# Nanobody variants against bacterial S23 ribosomal protein

The target, S23 ribosomal protein: MDLAVESYEVTKDFPREEVYGLISQIRRAASSVPANIAEGHGRNATGSYVQHLKIAQGSLKELETHFILSSRLGFVSKDRIHVVMATSEEIGKMLRSLIRSLQEERNGRTT

The starting nanobody, numbered sequentially along the chain: QVQLQESGGGLVQAGGSLRLSCAASGSISRILPWGWYRQAPGKQRELVAVIISRFSAYADSVKGRFTISRDNAKNTVYLQMDSLRPEDTAVYYCNALVKGDSVRWYWGQGTQVTVSS

The two are predicted to dock like this:
Amino acid sequence: MDLAVESYEVTKDFPREEVYGLISQIRRAASSVPANIAEGHGRNATGSYVQHLKIAQGSLKELETHFILSSRLGFVSKDRIHVVMATSEEIGKMLRSLIRSLQEERNGRTT
Amino acid sequence: QVQLQESGGGLVQAGGSLRLSCAASGSISRILPWGWYRQAPGKQRELVAVIISRFSAYADSVKGRFTISRDNAKNTVYLQMDSLRPEDTAVYYCNALVKGDSVRWYWGQGTQVTVSS
Repeated sequence: MDLAVESYEVTKDFPREEVYGLISQIRRAASSVPANIAEGHGRNATGSYVQHLKIAQGSLKELETHFILSSRLGFVSKDRIHVVMATSEEIGKMLRSLIRSLQEERNGRTT
Repeated sequence: QVQLQESGGGLVQAGGSLRLSCAASGSISRILPWGWYRQAPGKQRELVAVIISRFSAYADSVKGRFTISRDNAKNTVYLQMDSLRPEDTAVYYCNALVKGDSVRWYWGQGTQVTVSS
């Protein structure tokens, strides 16, 4: 089960009336990460794939910021977001490693 | 040298299921994105699913019906295709970015999936 599902489950417990906009932004950012991973791969060009993966990195950082804010505002406990923040960190490491490997592939082709 | 070999294609009725396999062989240190593309006649090749580490992503048209998985011990990636529709008819290709002596993209030769109504 991925980041989008975890984010949806965490935000189910948010106070709806006061934070509806924040819930919507969290769910949109969480969905954007896997969408850009899929879209970038489908482009079949290394440079375009790196571009989409960087967009996914940005969406991941947006998501993390929203969860940190939500915790500081008291909408959710630190324990409740700890799992989704760990998943986000793992995806971040994977994205950095993949971008580095794609750039190695590009550099190998120029030599 | 790395090779990707697909298997598991065939003819199936709408609503049915197939499982595709793609086995990787050769001098492989690491396989990074590992995915499936498909190409219907007269159409451009499109991504179906990709797995990177333990994370997977899917094209919108197959979400909820297809599942990608990998078996690292067998160097094999699978595509479980459920609730098949005639529009899923295509040649399915395995594709991976593989690290060996250098980092290169590899493609399989393709396996035909035909979904009859």

All structures and binding effects here came from computation rather than measurement.

## CDR1 and CDR2 along the target helices

With Pro33→Met + Ala57→Ser, the binder was predicted to fall far short of the starting design, the initial reference. Pro33 had rested against target His41 and Leu98, and Ala57 against target Pro34 and Ala38. The variant had no reliable placement, leaving its contacts unknown.

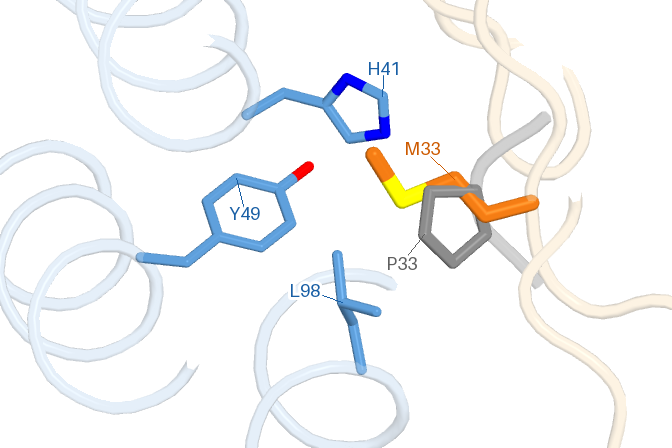
Pro33→Met overlaid on the earlier pose near target His41, Tyr49 and Leu98, with the old side chain gray, the new one orange and target residues blue. Dashes in these pictures mark polar contacts in a single prediction; the text goes by what most predictions agree on, which may be fewer bonds.

For the Leu32→Val + Arg54→Gln variant, predicted binding strength shrank sharply, and the pose was uncertain. Leu32 had only grazed target Leu98 and Ser101, but Arg54 had formed a salt bridge with target Glu90, which neutral glutamine cannot reproduce.

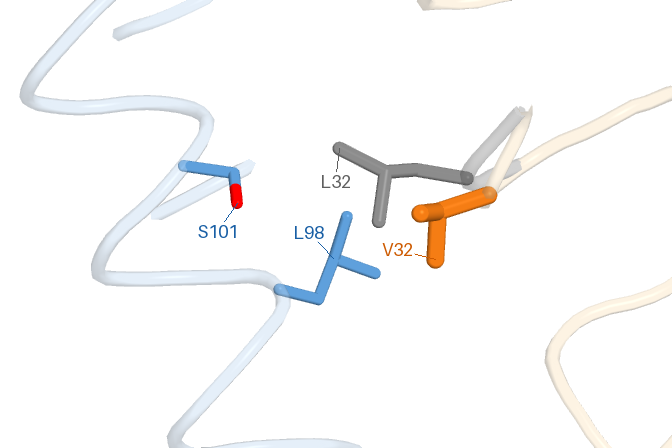
Leu32→Val overlaid on the earlier pose near target Leu98 and Ser101.

Following Leu32→Val + Ser53→Asn, the target was predicted to be bound far worse than by the reference. Ser53, like Leu32, had been marginal, just brushing target Met94. Such light contacts did not explain the loss of a dependable pose.

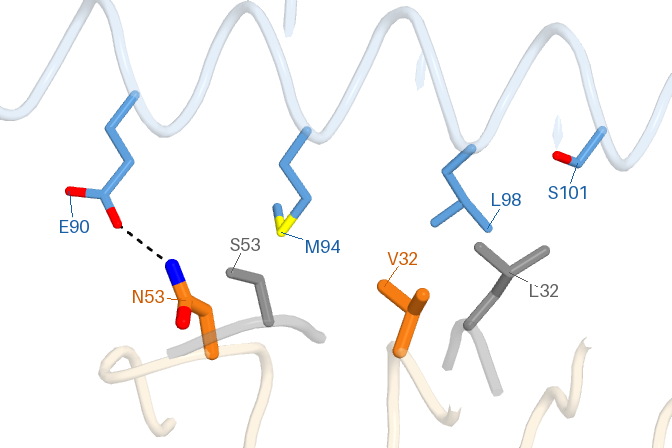
Leu32→Val + Ser53→Asn near target Glu90, Met94, Leu98 and Ser101.

Val50→Asn + Ser53→Pro left the binder far behind the reference in the prediction, with no settled placement. Val50 had given target His41 a nonpolar surface to lie against. Asparagine may have suited that spot poorly, or proline may have distorted CDR2.

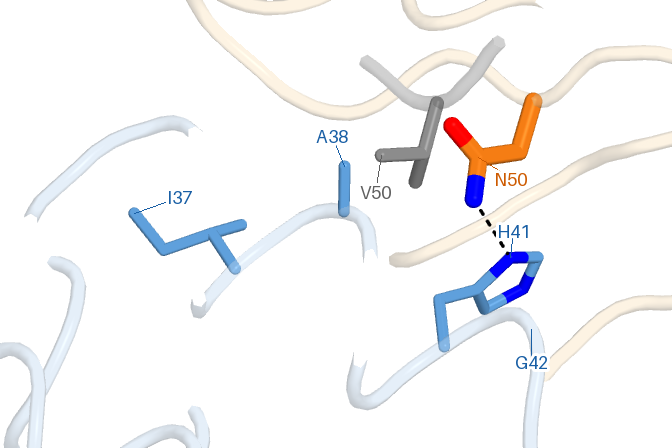
Val50→Asn near target Ile37, Ala38, His41 and Gly42.

## The target's acidic side chains and the His41 patch

For Arg54→Asp + Val103→Asn, modelled binding strength dropped steeply, and no trustworthy pose emerged. Aspartate replaced the positive partner of target Glu90 with a like charge, a plausible source of repulsion. Val103, which had leaned on target Ser101 and Glu105, also turned polar, so either edit could have contributed.

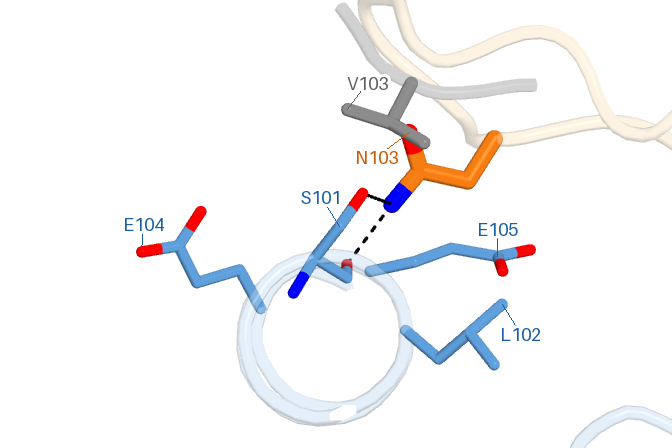
Val103→Asn near target Ser101, Leu102, Glu104 and Glu105.

Following Pro33→Asn + Phe55→Tyr, the target was predicted to be bound better than by the reference. Where proline had simply touched target His41 and Leu98, Asn33 hydrogen-bonded to His41 and Tyr49. Phe55 had contacted target Glu90 and Ile91, whereas Tyr55 spread over the nonpolar Pro34, Ile37, Ile91 and Met94.

Elsewhere, the binder's Trp34 backbone gained a hydrogen bond to target His41, and its Trp105 gained one to the target's Arg43 backbone. These gains apparently outweighed the packing lost by binder Tyr37, Leu47 and Arg54. Neither edit could be credited alone, and both entered the new reference.

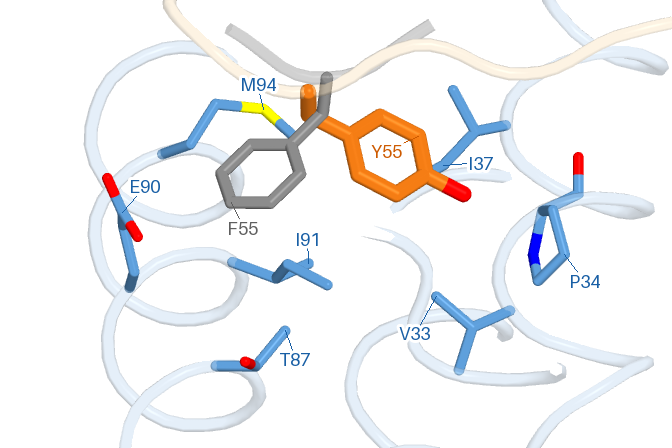
Phe55→Tyr near target Val33, Pro34, Ile37, Thr87, Glu90, Ile91 and Met94.

## Binder position 32 and the flanking loops

With Leu32→Ile + Tyr55→His, the binder was predicted to underperform the reference badly and could not be placed with confidence. Leu32 had by then been lying against target Leu98 and Ser101, and isoleucine changed its branching. Histidine, smaller and more polar than tyrosine, probably matched the nonpolar patch around target Ile91 less well.

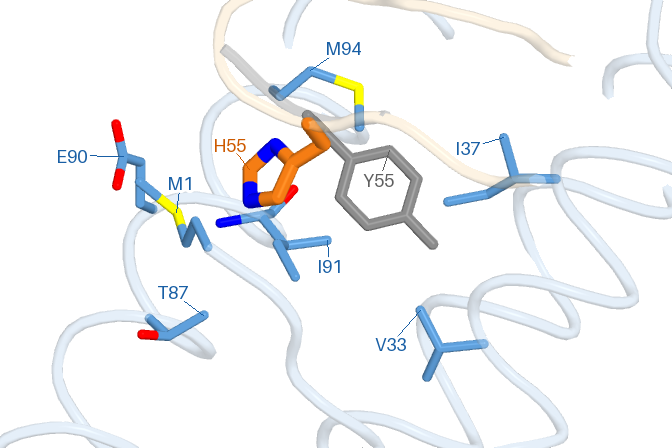
Tyr55→His overlaid on the earlier pose near target Met1, Val33, Ile37, Thr87, Glu90, Ile91 and Met94.

For the Leu32→Trp + Lys99→Glu variant, computed binding strength fell a long way, with the pose unresolved. Tryptophan may have crowded target Leu98 and Ser101. Lys99 had made no steady contact, although reversing its charge could have been unfavorable near an acidic stretch of the target.

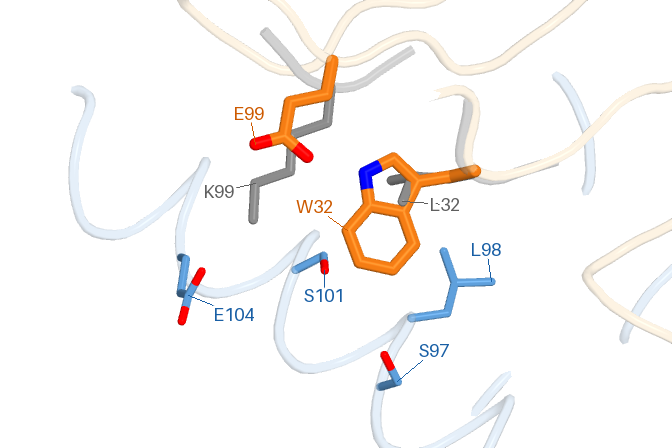
Leu32→Trp + Lys99→Glu overlaid on the earlier pose near target Ser97, Leu98, Ser101 and Glu104.

Following Leu32→Asn + Val103→Ile, the target was expected to be bound more tightly than by the reference, and both edits were kept. Ile103 reached target Leu102, whereas valine had touched Glu105, so a better nonpolar match may have helped. Asn32 made no steady contact, and the binder's Trp34 backbone lost its hydrogen bond to target His41. Leucine's packing was evidently dispensable in this pairing.

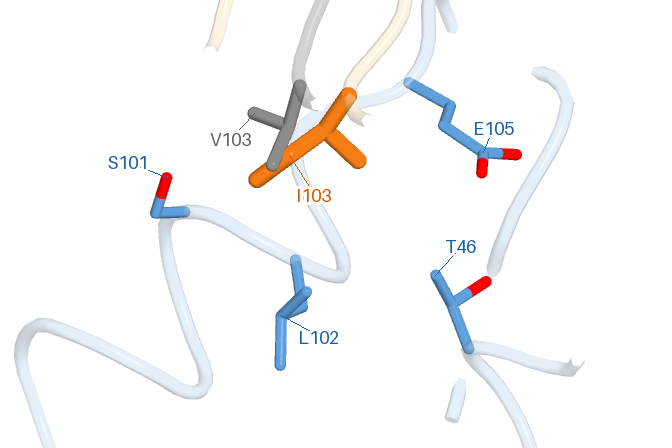
Val103→Ile near target Thr46, Ser101, Leu102 and Glu105.

## Binder position 50 and the surface around target His41

Val50→Ile + Leu97→Ile put the binder far below the reference in the prediction, without a credible pose. Val50 had sat against target His41, while Leu97 had only skimmed target Tyr49, Leu98 and Leu102. Both edits preserved hydrophobicity, and the old contacts offered no clear explanation.

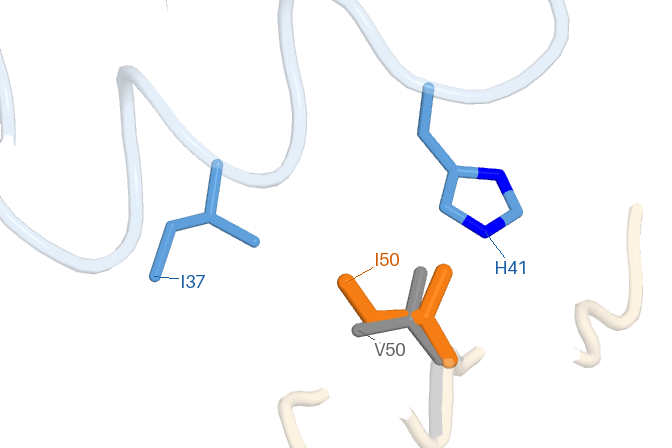
Val50→Ile overlaid on the earlier pose near target Ile37 and His41.

For Val50→Ile + Ala57→Val, predicted binding strength grew, and this variant became the reference. Ile50 kept the contact with target His41 and extended to Ala38. Val57 settled against target Pro34, which alanine had by then scarcely reached. Slightly larger nonpolar side chains seemed to fill spare room. Since Ile50 was accommodated here, Leu97→Ile became the likelier cause of the previous result.

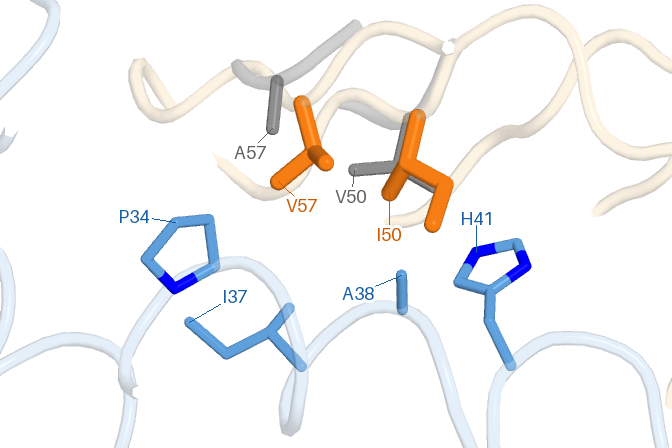
Val50→Ile + Ala57→Val near target Pro34, Ile37, Ala38 and His41.

Following Ile50→Asn + Trp105→Gln, the target was predicted to be bound much more weakly, in no well-defined orientation. Ile50 had covered target Ala38 and His41. Trp105 had lain across target His41, Gly42 and Tyr49 while hydrogen-bonding to the Arg43 backbone. Glutamine can donate a hydrogen bond, but it lacks that broad ring surface.

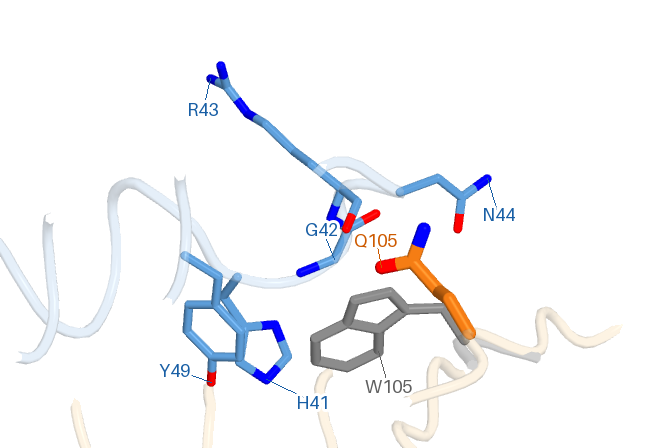
Trp105→Gln overlaid on the earlier pose near target His41, Gly42, Arg43, Asn44 and Tyr49.

## Target Tyr49 and the C-terminal helix

With Asn33→Gln + Ile103→His, the binder was predicted to trail the reference by a wide margin. The longer Gln33 kept the hydrogen bond to target Tyr49 and touched Leu98, but lost the bond to His41. His103 retained isoleucine's contacts with target Leu102 and Glu105 and added a hydrogen bond to Ser101, while binder Trp107 lost contact with target Gly42. The new bond apparently could not offset the losses around His41.

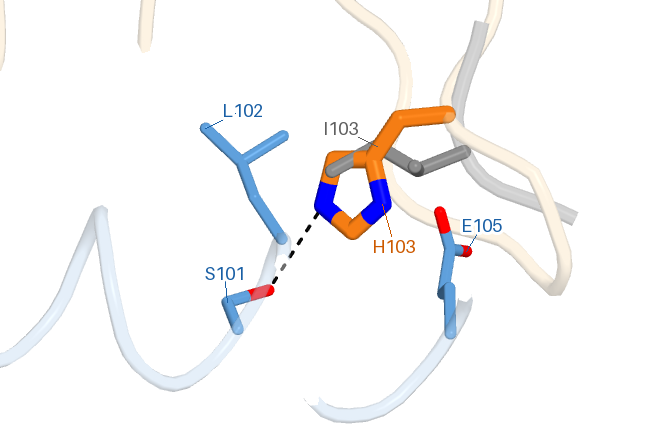
Ile103→His near target Ser101, Leu102 and Glu105.

For the Asn33→Phe + Ile103→Lys variant, modelled binding strength declined heavily, and the placement was unreliable. Phenylalanine could not supply asparagine's hydrogen bonds to target His41 and Tyr49. Lysine might in principle have paired with target Glu105, but it also brought a charge beside the nonpolar Leu102.

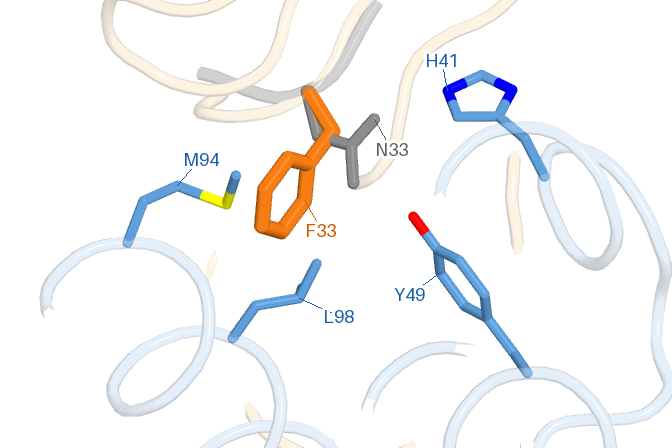
Asn33→Phe overlaid on the earlier pose near target His41, Tyr49, Met94 and Leu98.

Following Leu97→Asn + Lys99→Ile, the target was predicted to be bound worse than by the reference, though less drastically. Of leucine's faint contacts with target Tyr49, Leu98 and Leu102, Asn97 retained only the last. Ile99 grazed target Glu105 as well as Ser101, and binder Asn32 came to rest on target Leu98. Losing leucine's shape, or lysine's charge near Glu105, may have mattered.

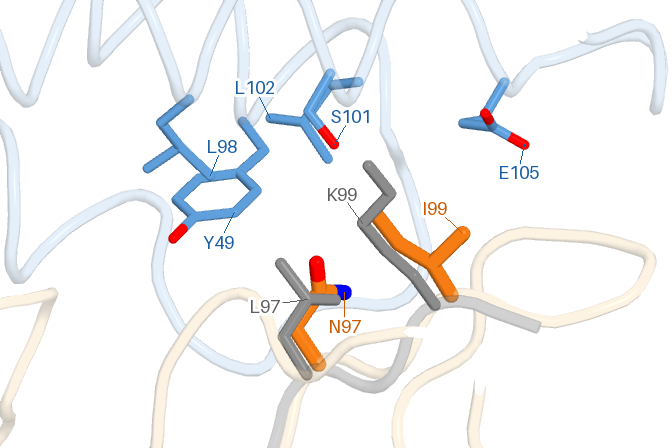
Leu97→Asn + Lys99→Ile near target Tyr49, Leu98, Ser101, Leu102 and Glu105.

## The patches at target His41 and Ile91

Gly35→Asp + Tyr55→Val left the binder far weaker than the reference in the prediction, with no convincing pose. Gly35 had lain just within reach of target His41, where aspartate added bulk and charge. Valine was probably too short to cover target Ile37, Ile91 and Met94 as Tyr55 had.

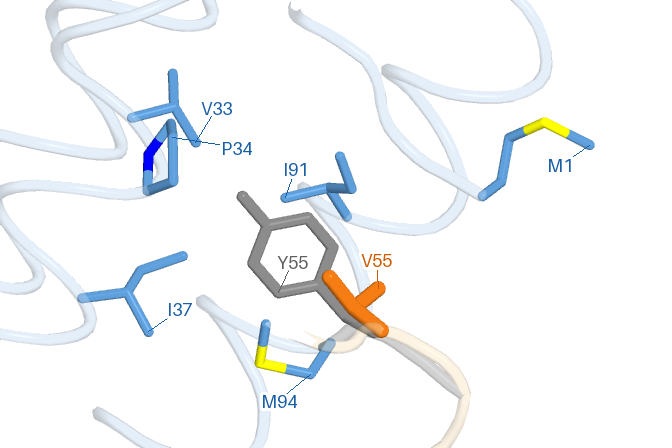
Tyr55→Val overlaid on the earlier pose near target Met1, Val33, Pro34, Ile37, Ile91 and Met94.

## What the target wants from a binder

The best design carried Leu32→Asn + Pro33→Asn + Val50→Ile + Phe55→Tyr + Ala57→Val + Val103→Ile. It was predicted to bind far better than the start, with a confidently modelled interface.

Its sequence: QVQLQESGGGLVQAGGSLRLSCAASGSISRINNWGWYRQAPGKQRELVAIIISRYSVYADSVKGRFTISRDNAKNTVYLQMDSLRPEDTAVYYCNALVKGDSIRWYWGQGTQVTVSS

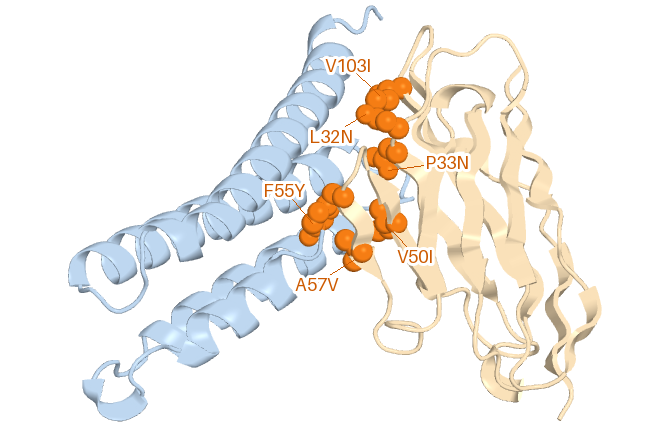
The final complex, with the target pale blue, the binder pale orange and the side chains changed from the start as orange spheres.

The predictions favored surrounding target His41 with hydrogen bonds from binder Asn33 and Tyr37 and packing from Ile50 and Trp105. Asn33 and Trp105 also engaged target Tyr49, and Trp105 bonded to the Arg43 backbone.

Along the helices, they favored a large aromatic, Tyr55, over target Ile37, Ile91 and Met94, with a positive Arg54 beside target Glu90. Aliphatic side chains covered the rest: binder Leu47 and Ile50 at target Ala38, Ile52 at Met94 and Leu98, Val57 at Pro34, and Ile103 at Leu102 and Glu105.

The predictions disfavored variants with longer side chains at binder position 33, polar ones at 50 or 103, smaller ones at 55 or 105, or replacements for Arg54 or Leu97. Because every edit came in a pair, these preferences remain inferences about the individual positions.